Mutating a nanobody against a prophage protein

The target is a prophage protein, or possibly one domain of it: MYVKGKTVVNQLNFLASEKVTSFTQTVDNTNYNVQTDDLGHKIIPAGTIYPTNDAKAIGVTYNEVDVTNGKQPVAVIQEGWVLGQRLPVAPSADAIKAMTAIHFKDIDALTAAQDGQV

The starting nanobody, numbered sequentially like the target, is: QVQLQESGGGLVQAGGSLRLSCAASGNISSNYLAGWYRQAPGKERELVAGINSDGRTDYADSVKGRFTISRDNAKNTVYLQMNSLKPEDTAVYYCAVLDFHTLRPGEAYLYWGQGTQVTVSS

Modelled complex:
Amino acid sequence: MYVKGKTVVNQLNFLASEKVTSFTQTVDNTNYNVQTDDLGHKIIPAGTIYPTNDAKAIGVTYNEVDVTNGKQPVAVIQEGWVLGQRLPVAPSADAIKAMTAIHFKDIDALTAAQDGQV
Amino acid sequence: QVQLQESGGGLVQAGGSLRLSCAASGNISSNYLAGWYRQAPGKERELVAGINSDGRTDYADSVKGRFTISRDNAKNTVYLQMNSLKPEDTAVYYCAVLDFHTLRPGEAYLYWGQGTQVTVSS
């Protein structure tokens, strides 16, 4: 396991509540949100909209996962309260609509950002 | 530290049944996700069945109706009941557990078993 320059974190910054419902899913290095770290590892950050950021979205990843060597298990939050503007990639309108059990506490700000108010 | 021990694999005729067990030892929480993966020769490892902390399950389409995942929280053991086995179910089966760190939110500890061979002969 690699975590670049890991600092002890107090809490996930994108959760508005610690009460979540998660399922095991599988991710790999073909995921749209794979990042390459300073050591060349392929990392999918926590808070990734899964499996894709569109109408197929079912949830948000709970944990960071190293997929350098292929398929790995990941916990996917399928019910809970989330701050969408704190996710590594902002949720699309279609993803928000598809994830009916994910509640975005920042929905007004998130919707304003999607309307092009930059 | 958590260790996973799989058992129950072996050779079985097509149409037969096997029951895999995955016993977790060490300090595992009550809030873990578990799954069974399999890897056939020349294929990538795939999720076969998963079970979450409240007992809800999910299955790959290829095993739906034939395989049942369950858990016994008192024993920290996860089971895979495999019925109506087919030669294409031949693989090494791996137990995986995602255990959540109570002091570091957003981290999960991933544990793998060593794998158990399932061979289904025609």

All structures and binding outcomes here are computer predictions, not measurements.

The first step, G106F in the nanobody's CDR3, is classified as a large predicted gain in affinity. Glycine only grazes the target, whereas phenylalanine lies against target Q11, N13, F14, L15, A46 and Y62, and its backbone hydrogen-bonds to Y62 and E64. The ring probably fills a partly hydrophobic site that glycine leaves empty. This variant becomes the current lead.

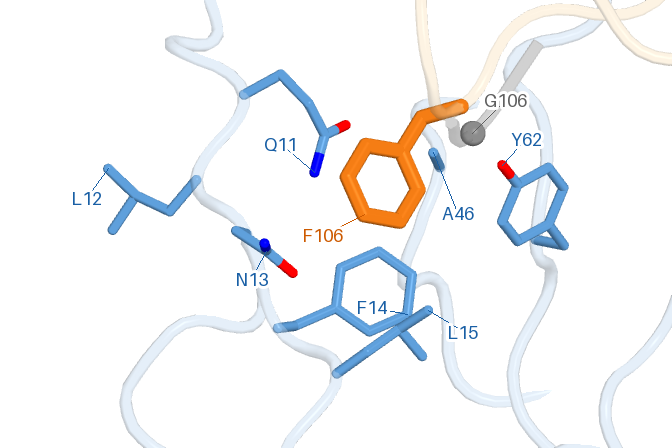
G106F near target Q11, F14, L15, A46 and Y62, with the old side chain gray, the new one orange and target residues blue. Here and below, any dashes link polar atoms that lie close in one sampled model; the description keeps to bonds found in a majority of the models.

With L33Y/L98D, the nanobody may well bind far less avidly. In the lead, L33 in CDR1 rests on target S22, F23 and A75, and L98 in CDR3 covers target P73, V74 and A75. The variant cannot be placed reliably, so its contacts are unknown. Burying a charge against that nonpolar strand is a plausible cost, though the tyrosine may also contribute. Neither mutation is kept.

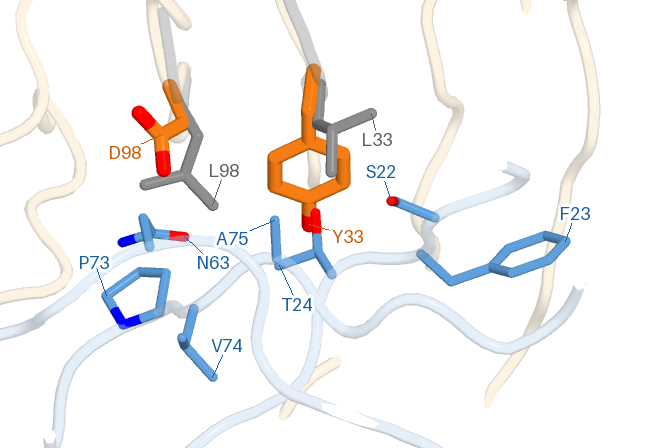
L33Y/L98D laid onto the earlier design's pose, near target S22, F23, P73, V74 and A75.

When L33V is applied, binding is expected to weaken. The shorter valine touches target T24 instead of S22, F23 and A75, and hydrogen bonds from nanobody N52 to target S22 and nanobody Y37 to target T26 disappear. Despite some new contacts elsewhere, leucine's reach seems to suit this site better, and it stays.

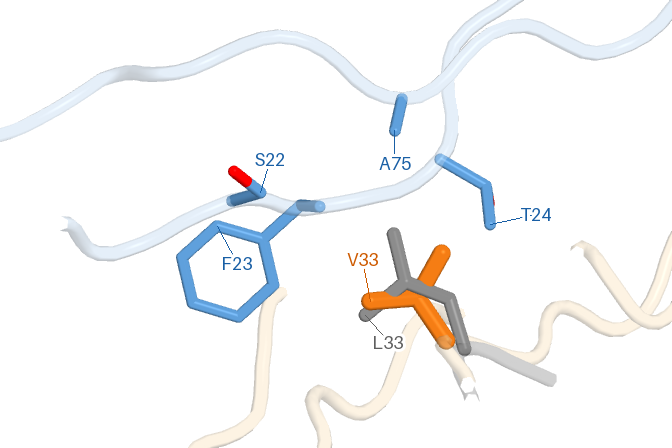
L33V near target S22, F23, T24 and A75.

F106G/E107R is predicted to weaken binding greatly. In CDR3, arginine trades glutamate's salt bridge with target K4 for one with target E64, while glycine retains only the backbone hydrogen bond to E64. The new charge pairing apparently cannot make up for the missing ring, and the lead stands.

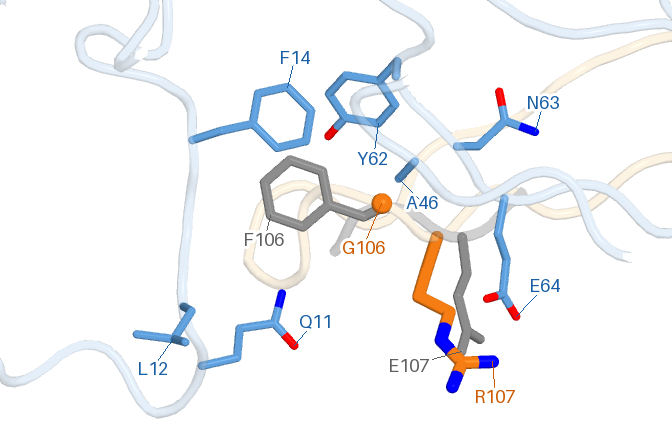
F106G/E107R near target Q11, F14, A46, Y62 and E64.

For E107Y/Y109N, predicted affinity is higher than that of the current lead. Tyrosine 107 only brushes target Y62 and N63, giving up the K4 salt bridge but also removing a negative charge from beside target E64. Position 109 has no lasting target contact before or after. Relief of repulsion may help, although the two mutations cannot be separated. Both are carried forward.

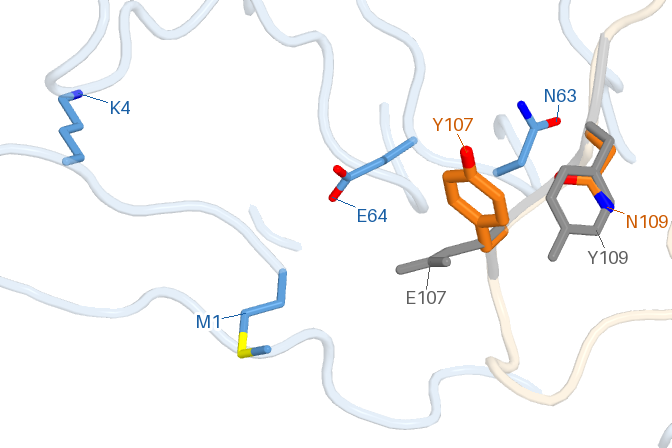
E107Y/Y109N near target M1, K4, N63 and E64.

Under F100L/Y107L, modelled affinity goes down. Leucine 100 in CDR3 meets target Y62 and A75 just as phenylalanine does, and leucine 107 settles against target E64. The contacts do not clearly explain the decline, though either aromatic ring may fit better than its replacement. The pair is dropped.

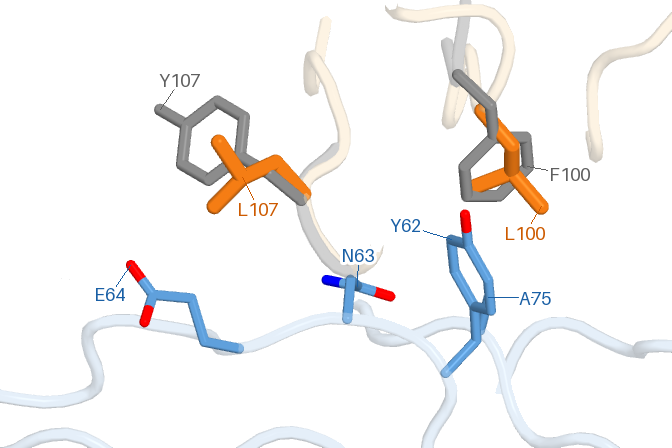
F100L/Y107L near target Y62, N63, E64 and A75.

F106S is classified as a large predicted loss. Serine merely skims target Q11, A46 and Y62, no longer reaches F14 or L15, and lacks the backbone hydrogen bonds to Y62 and E64. This single mutation supports the inference that the site needs a large nonpolar group, and F106 remains.

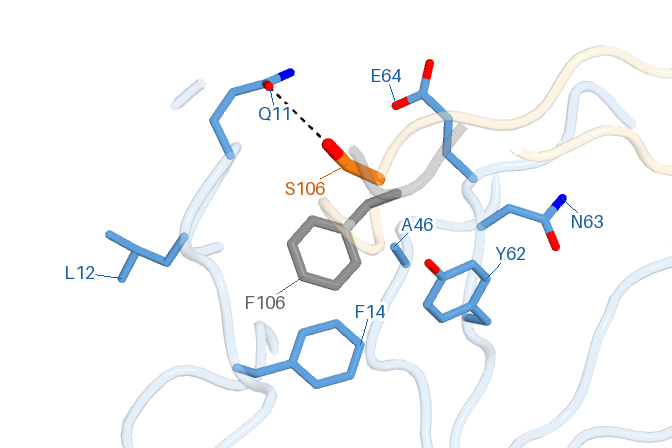
F106S near target Q11, F14, A46, Y62 and E64.

With D54N/L98I, the nanobody is expected to bind more avidly. Position 54 in CDR2 makes no sustained contact in either form, and isoleucine covers the same target P73, V74 and A75 as leucine. Elsewhere, the backbone of nanobody A34 gains a hydrogen bond to target T24, while nanobody R56 loses one to target T21. Isoleucine's branching might seat the nanobody differently, but the lost charge at 54 could also matter. This variant becomes the current lead.

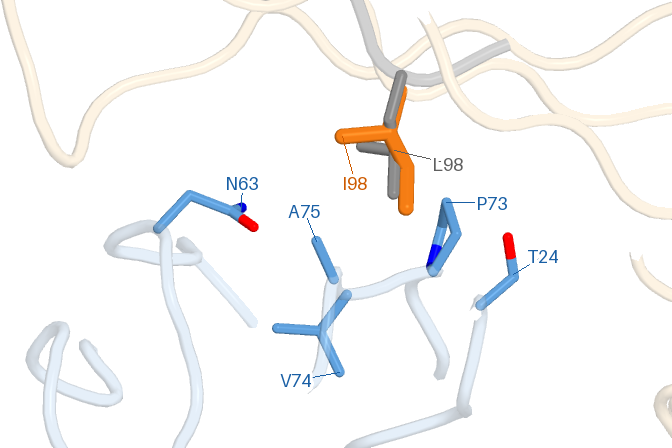
L98I near target T24, P73, V74 and A75.

When I98M/L110W is applied, modelled binding weakens sharply. Methionine shifts off target P73 and V74 toward Y62 and N63, keeping A75. Tryptophan 110 in CDR3 extends leucine's contact with P73 to target T24 and V74 and hydrogen-bonds to the P73 backbone, while nanobody Y37 loses target T26. The larger side chains may crowd an already well-fitted patch, and both are discarded.

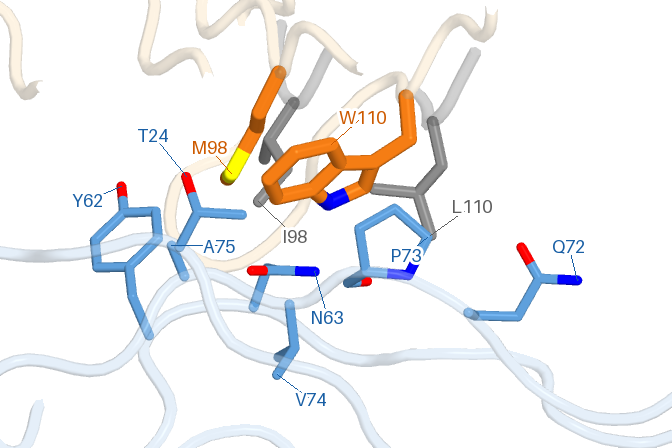
I98M/L110W near target T24, Y62, P73, V74 and A75.

A96T is predicted to leave binding about the same. At the base of CDR3, threonine touches target P73 as alanine does. Hydrogen bonds shift elsewhere, with the nanobody gaining them to target K71 and M1 and losing them to T24 and Q25. The position seems to tolerate a little more bulk without benefit, so the lead keeps alanine.

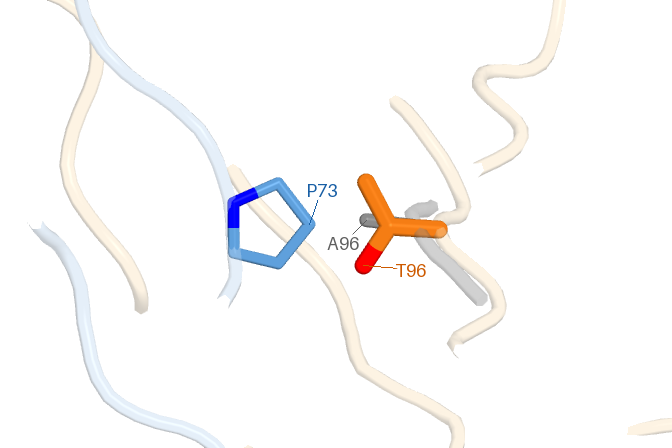
A96T beside target P73.

For L33F/F106N, predicted affinity is far below the lead's. Phenylalanine 33 retains leucine's contacts with target S22, F23 and A75. Asparagine 106 hydrogen-bonds to target Y62 and E64, but of the ring's nonpolar contacts it keeps only A46. That loss is the likelier cause, although an effect from 33 cannot be excluded. The lead is unchanged.

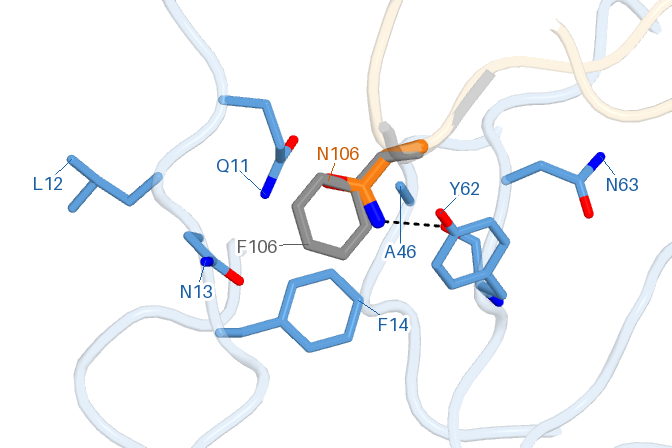
F106N near target Q11, N13, F14, A46 and Y62.

Under F106G/L110F, computed affinity falls steeply. Phenylalanine 110 adds target V65 and Q72 to the existing P73 contact, while glycine 106 again keeps only its backbone bond to target E64. A ring at 110 appears to be no substitute for one at 106, and neither mutation is adopted.

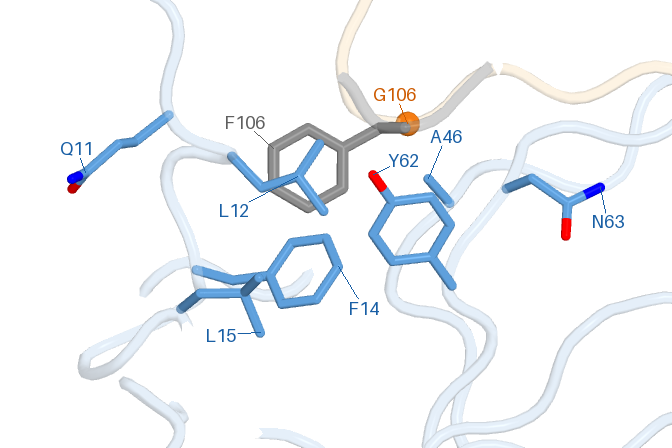
F106G near target Q11, F14, L15, A46 and Y62.

I98L/P105Y is classified as reducing predicted affinity. Leucine still covers target P73, V74 and A75, and tyrosine 105 in CDR3 exchanges proline's faint contact with target Y62 for a hydrogen bond to target E18. The bond from nanobody A34 to target T24 is lost, but A96T loses it too without penalty. Isoleucine may fit better, or proline may help shape the loop; both stay.

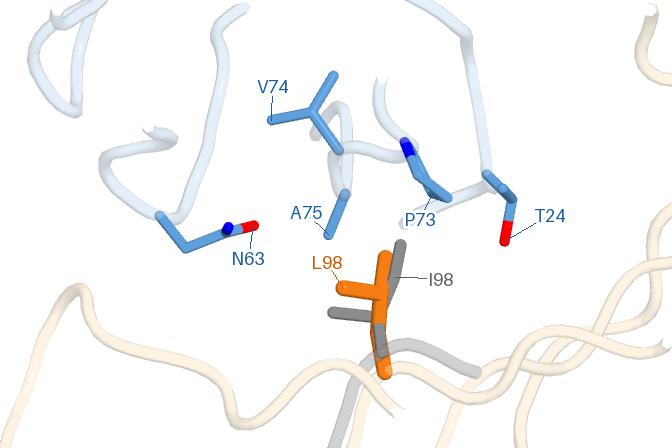
I98L near target T24, P73, V74 and A75.

With A96E/I98Y, the nanobody may well bind much less avidly. Both original residues touch target P73, with I98 also covering V74 and A75, and the variant has no dependable modelled arrangement on the target. A charge and a bulky ring probably suit this close nonpolar contact poorly, though their effects cannot be told apart. The lead stands.

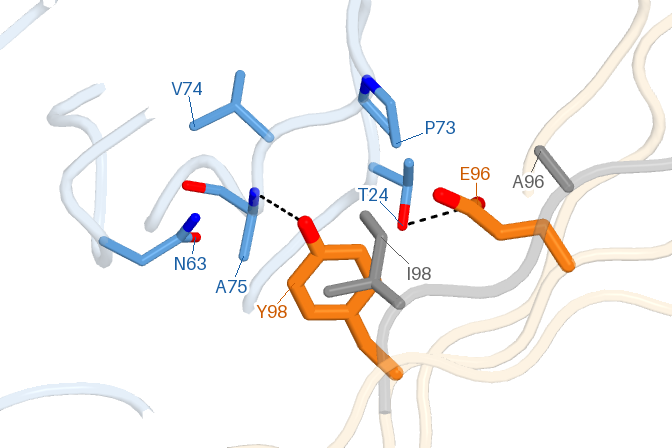
A96E/I98Y near target P73, V74 and A75.

When T57D/F106V is applied, binding is expected to weaken greatly. Position 57 in CDR2 only grazes target F23 in either form. Valine 106 keeps target A46 and the backbone bond to E64 but falls short of Q11, N13, F14 and L15. Hydrophobicity without size seems insufficient here, and the pair is set aside.

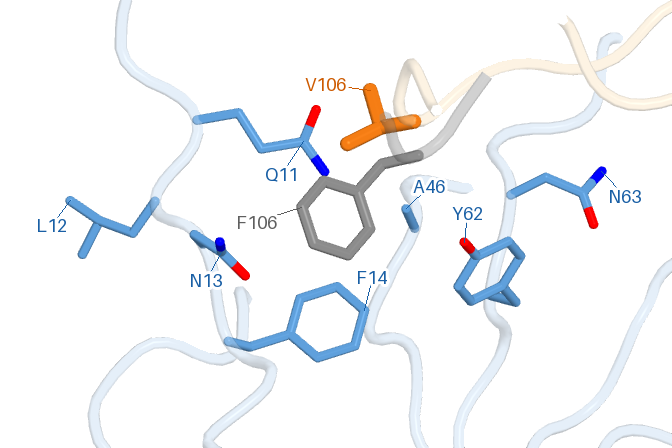
F106V near target Q11, N13, F14, A46 and Y62.

F100D/P105Y is predicted to weaken binding severely. Aspartate 100 stays against target Y62 and hydrogen-bonds to it, but loses target A75, while tyrosine 105 only brushes target E18 and Y62. A new hydrogen bond may not repay the cost of putting a charge where a nonpolar ring sat, although the loss of proline could share the blame. Neither mutation is retained.

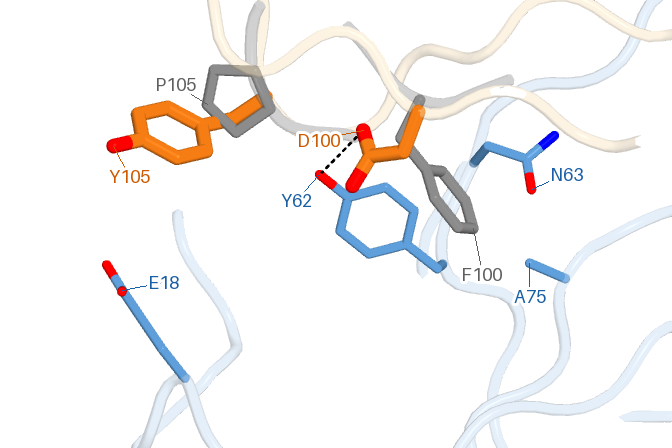
F100D/P105Y near target E18, Y62, N63 and A75.

For F100Q/R104L, predicted affinity is lower than the lead's. Glutamine likewise keeps target Y62 and loses A75, and leucine 104 in CDR3 gives up arginine's marginal contact with target M1. The result fits a preference for phenylalanine at 100 without isolating it, and the lead is unchanged.

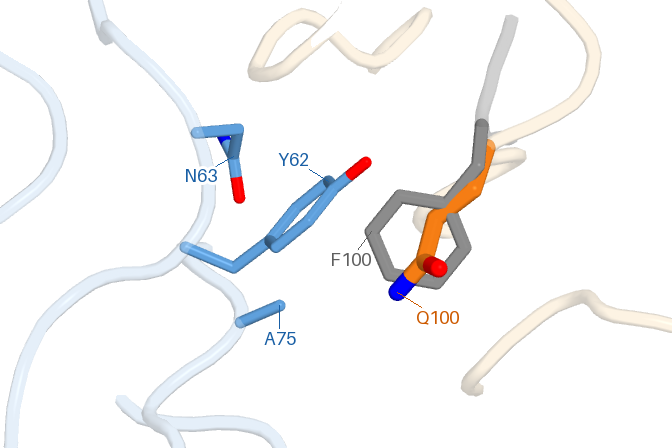
F100Q near target Y62, N63 and A75.

Under L33N/F106G, modelled affinity goes down. Asparagine 33 hydrogen-bonds to target S22 but gives up leucine's nonpolar contacts, and glycine 106 again vacates the site around target F14 and L15. The decline is milder than in the other steps that remove F106, which the contacts do not explain. These mutations are not kept.

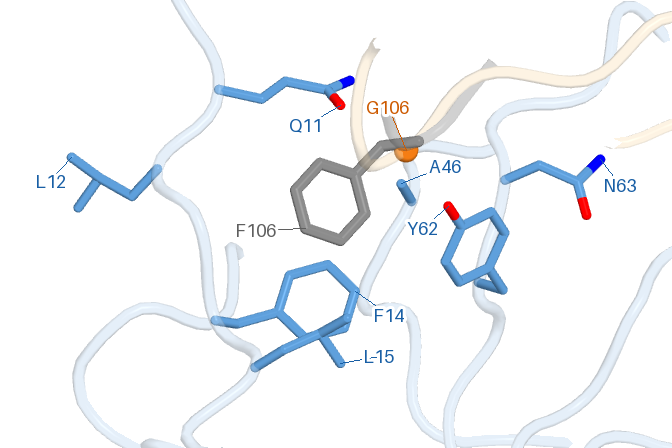
F106G near target Q11, F14, L15, A46 and Y62.

The best design overall carries D54N/L98I/G106F/E107Y/Y109N. It has a confidently modelled interface and is predicted to bind far better than the starting nanobody: QVQLQESGGGLVQAGGSLRLSCAASGNISSNYLAGWYRQAPGKERELVAGINSNGRTDYADSVKGRFTISRDNAKNTVYLQMNSLKPEDTAVYYCAVIDFHTLRPFYANLYWGQGTQVTVSS

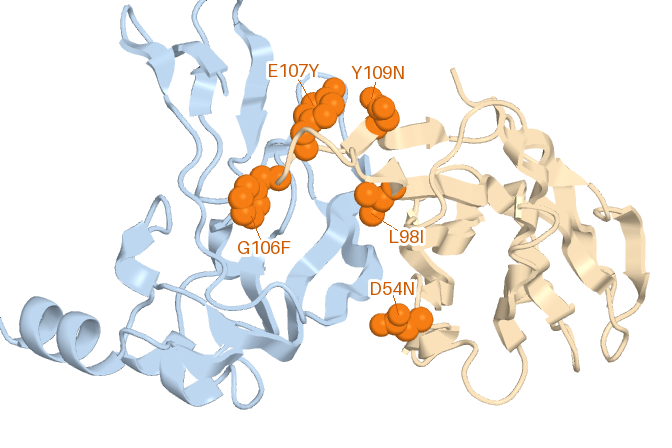
The final complex, with the target pale blue, the nanobody pale orange and side chains that differ from the start as orange spheres.

Against this target, the predictions most clearly favor a large aromatic side chain at nanobody position 106, filling the site formed by target Q11, N13, F14, L15, A46 and Y62. Every variant with a smaller residue there fares worse. They also favor leucine at 33, reaching target S22, F23 and A75. Paired mutations suggest, less directly, phenylalanine at 100 against target Y62 and A75, and uncharged tyrosine at 107 near target E64.

Around target P73, V74 and A75, the predictions favor modestly sized, uncharged side chains: alanine or threonine at nanobody position 96, isoleucine at 98 and leucine at 110. The framework, never mutated here, completes the modelled interface, with Y37 on target T24 to T26, E44 paired with target K71, and W112 on target Q72 and P73. The changes to avoid appear to be charge or extra bulk against the P73 strand, shortening L33, and trading the rings at 100 or 106 for polar groups, even ones that form hydrogen bonds.